The site on this actinomycete anti-sigma factor poses a problem of mixed chemistry. Acidic side chains, arginines and histidines lie around an exposed leucine and a proline, so an antibody has to cover nonpolar surface while satisfying the charges beside it.

Target: MLILLAACGGDDPGTTTTAPGEATQKYPDVIDVTVTEEPGGTYRFDVTISSPYDTPERYADAWRVITPDGEQLGIRELLHDHAAEQPFTRSLGGVEIPDGVSTVVVEGRDLVNGWGGATVEVEVSS

Starting Fv: VH: EVQLLESGGGLVQPGGSLRLSCAASGFTFDEFPMNWVRQAPGKGLEWVSSISVGSDYTYYADSVKGRFTISRDNSKNTLYLQMNSLRAEDTAVYYCAGLSDESLEYVWGQGTTVTVSS VL: DIQMTQSPSSLSASVGDRVTITCRSSQRIGYFLNWYQQKPGKAPKLLIFVTDRLQSGVPSRFRGSGSETDFTLTISGLQPEDSATYYCQQFSPISWTFGGGTKVEIK

Here is the predicted structure of the unmutated complex.
């Protein structure tokens, strides 16, 4: 059934579902990241997500900042769908970046399919 | 500062109708999905209904489907609940509640009382 | 539909005690669970946001933990003003579900 989330389905009528990329997108894409150093040496991330497939039933439900080795430095929960706001930008402050880490990766999570999609690497100043 | 203020409660007879309003201030209302929650006297909290930002999606508890209609007017920063075919078991304090995804805050109103009795 | 089973339904404890309230979801809900405190005649007050985030102004003796289906609210060092009913709440864009509540009384 799931696969027949027919948005769907096939090829009738002239085929009714013509934007397969969006209908089949499994993960949100991170399309922009801005990093700002905060007083006290933590960092604020402003992250832009493209999840045009969002509905209340399935949506981008988080993004996170990780080291290249996969250590999570911060997570931003997304508390609802953004069907009416695409793409969208949300922020997370207070992120601590360990000494010796010069690059971080931002990736999104889909409520159903988990972590995936396009990521953005960001160089963080020493 | 973020605030929600409900109004429109009152006494109504079974089978009657009532429209609740919830006025929002201090945040960008049209970025928030909104909810109604109720609490009958001496009972727990019961979710009633939700509405998406653009109003394209509405959801209802089974106990109110077909009788209640949630709506919003983003130009007036106001959420509504139209209650028709009211029953005694709809007697409750009704709260509106908003979820601030941008600021990661929840806001609750102070409640408005609906009493359905003969 | 999601069911939230909260336990115990009531408890009685002394000032200074550690109190634990549990909430179990019938389905995996990730971390999308809040905790509320409600005193008689008042609107519910949010204590814990998204499993373990303490709301501003809430004393640090309150702590949330858990994930997916099993969640816990802990009050360490119970105070007289903590006498209230506590509710867990699952949330999503399509619906919210509250637990049945836990009434906490001070001996």
């Amino acid at each position: 059934m799931l696969i027949l989330l027919a948005a769907c389905g096939g090829d009738d009528p002239g085929t009714t579902t013509t934007a397969p990329g969006e209908a089949t997108q499994k993960y949100p894409d991170v399309i922009d990241v801005t990093v700002t150093e905060e007083p006290g040496g933590t960092y604020r991330f402003d992250v832009t997500i493209s999840s045009p497939y969002d509905t209340p039933e399935r949506y981008a439900d988080a993004w996170r900042v990780i080291t290249p080795d996969g250590e999570q430095l911060g997570i931003r929960e997304l508390l609802h769908d953004h069907a009416a706001e695409q793409p969208f930008t949300r922020s997370l402050g207070g992120v601590e970046i360990p000494d010796g880490v010069s690059t971080v990766v931002v990736e999104g999570r889909d409520l159903v399919n988990g972590w995936g999609g396009a990521t953005v690497e960001v160089e963080v100043s020493s | 500062e973020v605030q929600l203020l409900e109004s429109g409660g009152g006494l109504v007879q079974p089978g009657g109708s009532l429209r609740l309003s919830c006025a929002a201030s201090g945040f960008t209302f049209d970025e928030f999905p909104m909810n109604w929650v109720r609490q009958a006297p001496g009972k727990g909290l019961e979710w009633v209904s939700s509405i998406s930002v653009g109003s394209d999606y509405t959801y209802y508890a089974d106990s109110v489907k077909g009788r209640f209609t949630i709506s919003r007017d983003n130009s007036k920063n106001t959420l509504y609940l139209q209650m028709n075919s009211l029953r005694a078991e709809d007697t409750a304090v009704y709260y509106c509640a908003g979820l601030s995804d941008e600021s990661l805050e929840y806001v609750w109103g102070q409640g408005t009382t609906v009493t359905v009795s003969s | 539909d999601i069911q939230m089973t909260q336990s115990p339904s009531s408890l009685s404890a002394s000032v200074g005690d550690r109190v634990t309230i549990t909430c179990r979801s019938s389905q995996r809900i990730g971390y999308f669970l809040n905790w509320y405190q409600q005193k008689p005649g008042k609107a519910p007050k949010l204590l814990i946001f998204v499993t373990d985030r303490l709301q501003s102004g809430v004393p640090s003796r309150f702590r949330g933990s858990g994930s997916e289906t099993d969640f816990t609210l802990t009050i360490s060092g119970l105070q007289p003003e903590d006498s209230a009913t506590y509710y867990c709440q699952q949330f999503s864009p399509i619906s919210w579900t509250f637990g049945g509540g836990t009434k906490v009384e001070i001996k």

Nothing here has been made or assayed; the structures and binding effects are all predictions. Binder residues carry H: or L: and are numbered sequentially along each chain, while target residues have no prefix. Initially, CDR-H3 lies against R76, L79, H80, H82 and R90, and CDR-H2 and CDR-L3 meet at P56 and E57. Each trial modifies the parent, the best design so far.

## Trial 1: light-chain loops

In L:Y31F/F32Y/R53K, the old L:F32 packs on D61 and E77, L:Y31 grazes E77, and L:R53 brushes I75 and E77. The combination is expected to enhance affinity and becomes the parent. L:Y32 hydrogen-bonds to the L78 backbone, L:F31 still grazes E77, and L:K53 has no steady partner. The added hydroxyl may help, but its effect is not isolated.

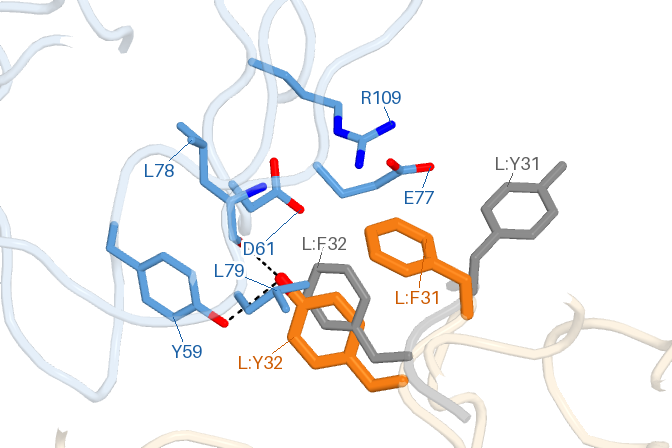
L:F32Y and L:Y31F near Y59, D61, E77, L78, L79 and R109, with old side chains gray, new ones orange and target residues blue. Here and below, any dashes link polar atoms that lie close in one sampled model; the text counts only contacts that most of the models share.

## Trial 2: CDR-H2 and CDR-H3

H:Y57L/L99S/S100L replaces a ring on T55 and P56, a leucine on L79, and a serine skimming H80. Predicted affinity falls sharply, and the parent stays. The variant cannot be placed reliably, perhaps because two nonpolar contacts shrink at once.

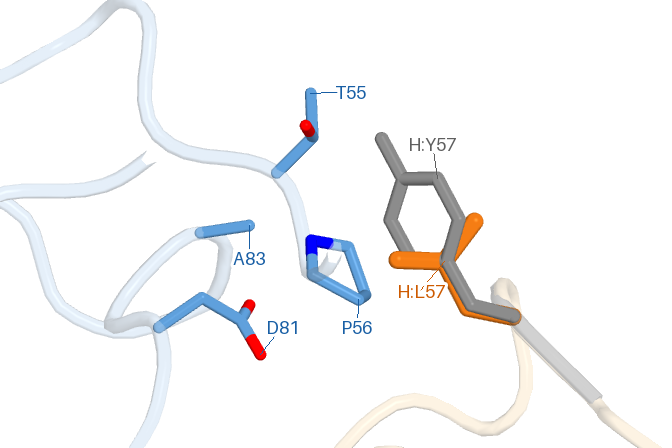
H:Y57L beside T55, P56, D81 and A83.

## Trial 3: along CDR-H3

Next is H:E102L/Y106F. The glutamate rests on R90 and makes a backbone hydrogen bond to R76; the tyrosine has no consistent contact. Affinity is expected to rise, so both changes are kept. H:L102 still lies on R90, and H:F106 just reaches L79. Leucine may suit the arginine's aliphatic stem, but these contacts explain little of the gain.

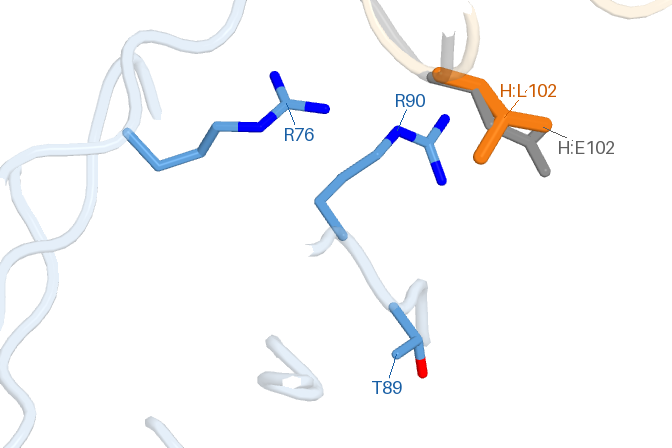
H:E102L with R76, T89 and R90.

## Trial 4: three loops

H:Y59H/L104P comes with L:F91L. H:Y59 packs on P56 and hydrogen-bonds to E57, H:L104 touches R76, and L:F91 covers L79. The set is expected to reduce affinity and is dropped. Histidine keeps P56 but loses E57, proline leaves R76, and the smaller leucine hardly reaches L79. Any of these losses could contribute.

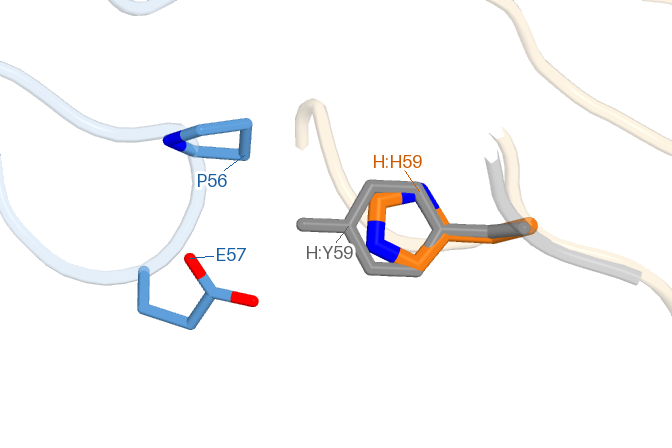
H:Y59H next to P56 and E57.

## Trial 5: aromatics in CDR-H3

H:L99W/L102Y/L104Y enlarges leucines that touch L79, R90 and R76, respectively. Predicted affinity is about level, and the parent is retained. H:W99 spans L79 and H80, while H:Y102 lies on R90 with a backbone bond to R76. H:Y104 packs on R76, E77 and L79, hydrogen-bonding to R76 and the E77 backbone. There is evidently room for rings, but the extra contact brings no net benefit.

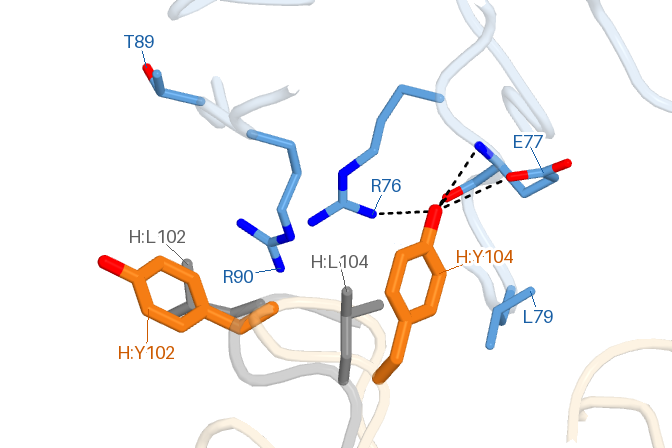
H:L104Y and H:L102Y among R76, E77, L79, T89 and R90.

## Trial 6: two heavy-chain loops

In H:G54A/Y57E/D101S, the glycine grazes A84 and the tyrosine covers T55 and P56. H:D101 salt-bridges R90, hydrogen-bonds to H80 and H82, packs along L78 to H80, and bonds to R76 through its backbone. A large reduction in affinity is expected, so the parent stands. No dependable pose emerges. Serine cannot replace the carboxylate's charge, though losing the ring on P56 may also matter.

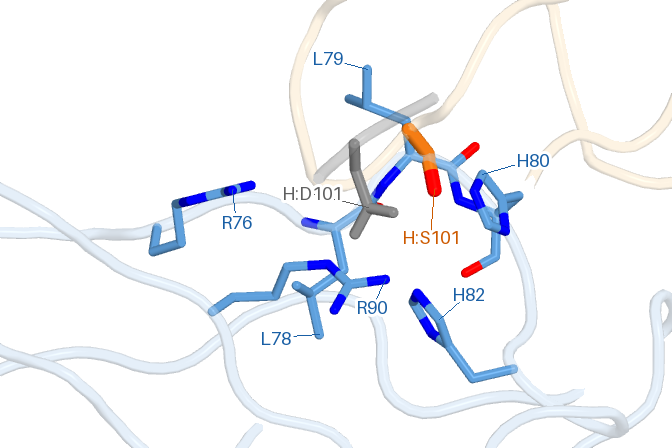
H:D101S surrounded by R76, L78, L79, H80, H82 and R90.

## Trial 7: both third loops

H:L99W/L102N and L:P93T alter leucines on L79 and R90, and a proline nestled against P56, Y59 and H80. The variant is expected to bind far more weakly and is discarded. Its placement is uncertain. Since H:W99 was accommodated in trial 5, suspicion falls on the threonine or asparagine.

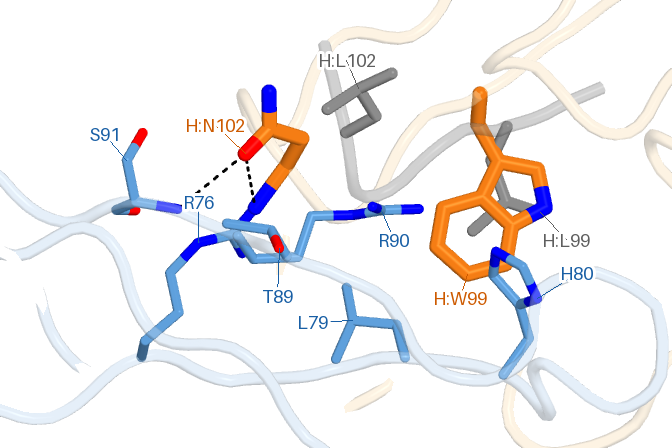
H:L102N and H:L99W with R76, L79, H80, T89, R90 and S91.

## Trial 8: around L79

H:D101T with L:F91L exchanges the aspartate linking H80, H82 and R90, and the ring on L79. Expected affinity drops steeply, leaving the parent in place. There is no trustworthy pose to inspect. L:F91L was part of a milder loss in trial 4, which points toward the missing carboxylate.

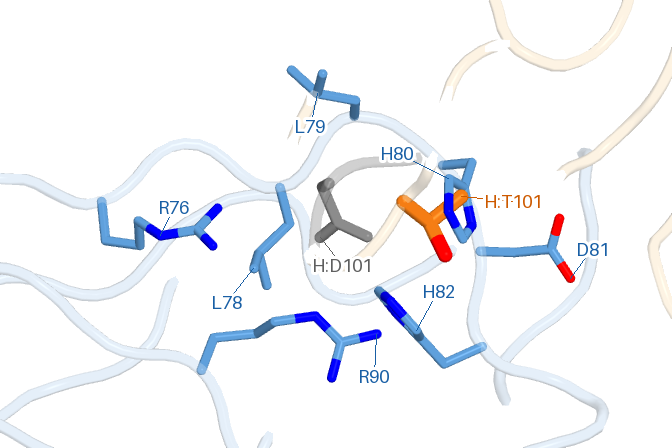
H:D101T amid R76, L78, L79, H80, D81, H82 and R90.

## Trial 9: the CDR-H2 tyrosines

H:Y57H/Y59E replaces both heavy-chain rings on P56; the first also touches T55, and the second bonds to E57. The pair is expected to reduce affinity greatly and is not kept. H:H57 retains only P56, H:V53 loses A84, and H:E59 sits close to E57. Repulsion between the carboxylates probably compounds the lost packing.

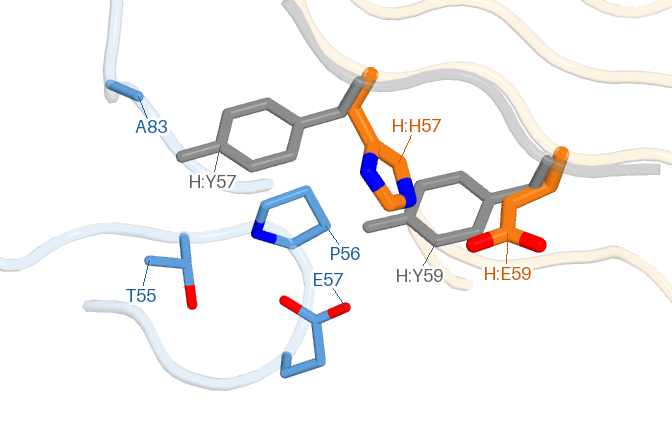
H:Y57H and H:Y59E facing T55, P56, E57 and A83.

## Trial 10: two prolines

H:L104P and L:F31P remove a contact with R76 and a glancing one with E77. Little change in affinity is predicted, and the parent remains. H:P104 has no steady contact, L:P31 still skims E77, and L:Y32 trades the L78 backbone for hydrogen bonds to D61 and R109. This tolerance suggests that trial 4 suffered mainly from H:Y59H or L:F91L.

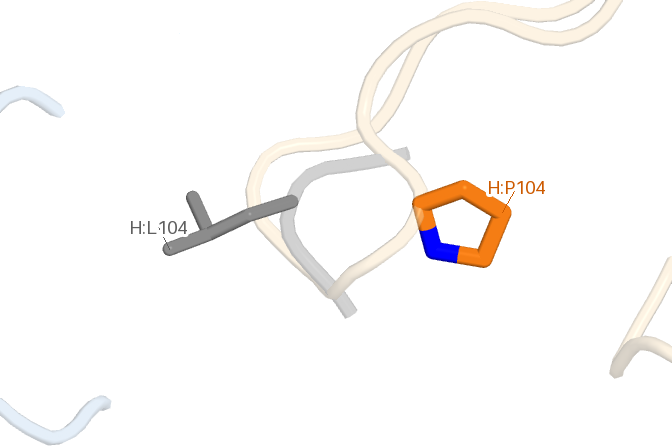
H:L104P, with no target residue close enough to draw.

## Trial 11: CDR-H3 and CDR-L2

H:S103D and L:T51V change two residues with no regular target contact. Together they are expected to enhance affinity, giving a new parent. Neither new side chain engages the target, but L:F31 now packs on E77, and L:Y32 packs on and hydrogen-bonds to target Y59. The benefit may be indirect, through loop positioning.

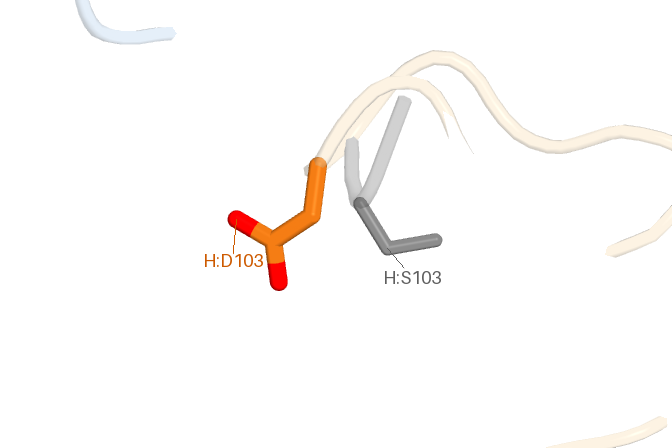
H:S103D, with no target residue close enough to draw.

## Trial 12: CDR-H1 and CDR-L3

In H:E31S with L:P93V, the glutamate only brushes H80, whereas the proline fits against P56, Y59 and H80. The prediction is much weaker binding, so neither is adopted. The complex has no well-defined pose. The proline is the likelier cause: valine is also nonpolar, but lacks the ring that constrains the backbone.

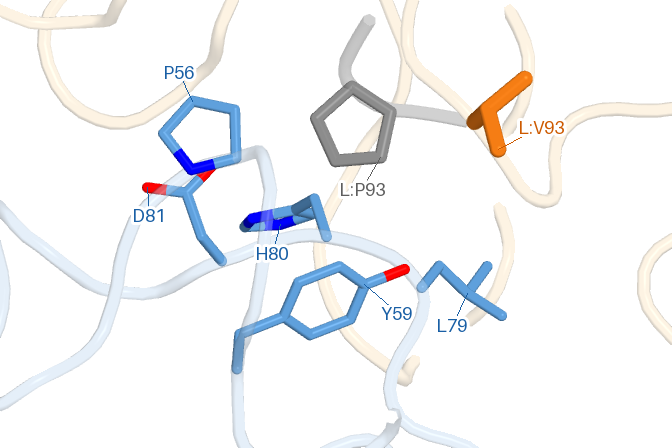
L:P93V near P56, Y59, L79, H80 and D81.

## Trial 13: within CDR-H3

H:L99M/D101F swaps the leucine on L79 and the aspartate bonded to H80, H82, R90 and the L79 backbone. This is expected to cut affinity severely, and the parent holds. The antibody finds no reliable position. Methionine is a conservative replacement, while phenylalanine brings bulk to a polar site and cannot supply the side-chain bonds.

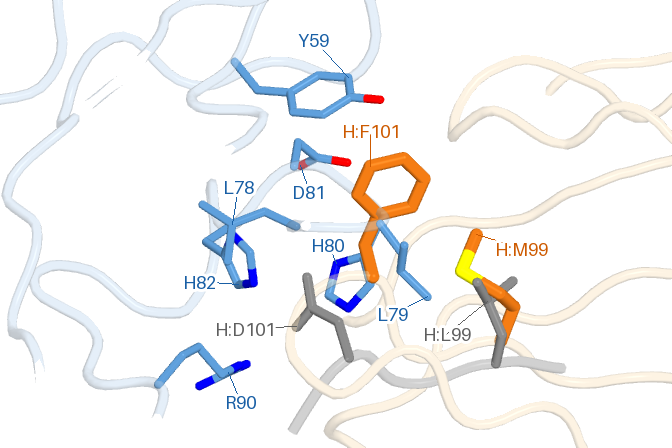
H:D101F and H:L99M with Y59, L78, L79, H80, D81, H82 and R90.

## Trial 14: two reversions

H:L102E and L:Y32F restore starting residues. The leucine lies on R90; the tyrosine packs on Y59 and L79 and hydrogen-bonds to Y59 and the L78 backbone. Affinity is expected to stay much the same, so the parent continues. H:E102 salt-bridges R90 but approaches E85, and L:F32 keeps the packing without the bonds. Neither the leucine nor the hydroxyl looks essential, although opposing effects could cancel.

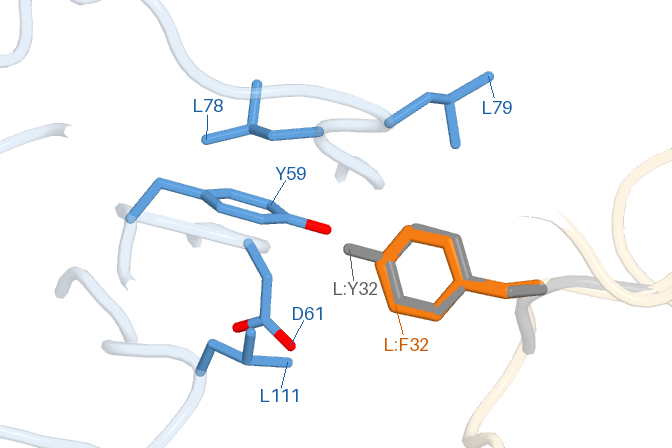
L:Y32F beside Y59, D61, L78, L79 and L111.

## Trial 15: CDR-L1 and CDR-L3

L:F31N/I94V changes a ring on E77 and L79 and an isoleucine on P56 and E57. Lower affinity is expected, and the pair is set aside. L:V94 keeps both partners. L:N31 hydrogen-bonds to E77 but gives up the packing, and L:Y32 no longer packs on Y59 or L79. An exposed hydrogen bond may be poor compensation for that nonpolar cover.

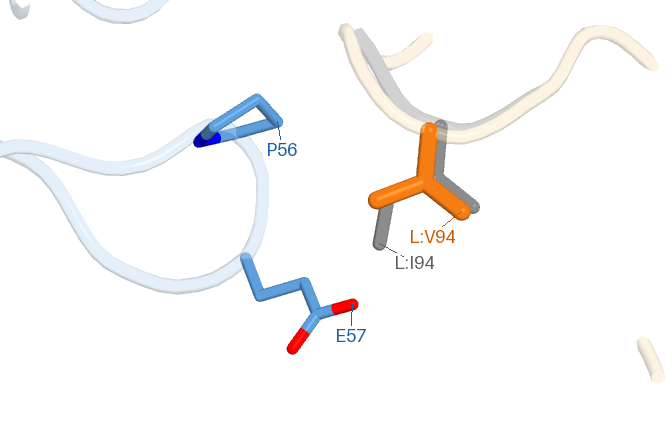
L:I94V against P56 and E57.

## Trial 16: P56 and L79 contacts

H:Y59E/L99S with L:P93A replaces a tyrosine on P56, a leucine on L79, and the proline touching P56, Y59 and H80. Predicted affinity declines drastically, and the parent is unchanged. No credible pose results. All three changes remove nonpolar surface, and each position has featured in an earlier loss, so no single cause stands out.

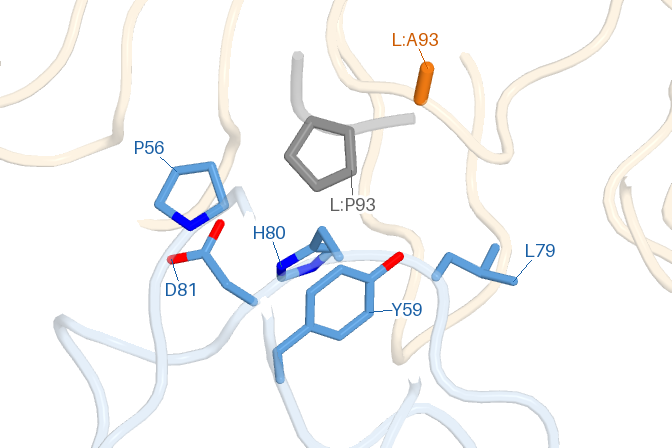
L:P93A with P56, Y59, L79, H80 and D81.

## What the target wants

The best design comes from trial 11 and is expected to bind far more strongly than the start, with a confidently modelled interface. It carries H:E102L/S103D/Y106F and L:Y31F/F32Y/T51V/R53K.

Final Fv: VH: EVQLLESGGGLVQPGGSLRLSCAASGFTFDEFPMNWVRQAPGKGLEWVSSISVGSDYTYYADSVKGRFTISRDNSKNTLYLQMNSLRAEDTAVYYCAGLSDLDLEFVWGQGTTVTVSS VL: DIQMTQSPSSLSASVGDRVTITCRSSQRIGFYLNWYQQKPGKAPKLLIFVVDKLQSGVPSRFRGSGSETDFTLTISGLQPEDSATYYCQQFSPISWTFGGGTKVEIK

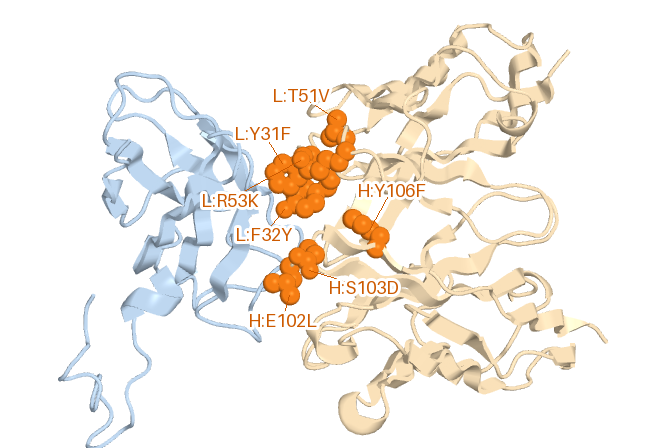
The final complex, with the target pale blue, the binder pale orange, and side chains that differ from the start as orange spheres.

The predictions favor aspartate at H:101, linking H80, H82 and R90, and proline at L:93, against P56, Y59 and H80. Every variant replacing either fares far worse, although always with other changes present.

They also favor nonpolar cover for L79, supplied by H:L99, H:L104, H:F106, L:F31, L:Y32, L:V50 and L:F91, and tyrosines at H:57 and H:59 over P56. L:K53 pairs with E77 in the final model. H:102 and H:104 accept varied side chains, and L:32 takes either tyrosine or phenylalanine.

The changes to avoid, by these predictions, are removing the H:101 carboxylate or L:93 proline, placing an acid near E57, and trading the packing around L79 or P56 for small polar residues.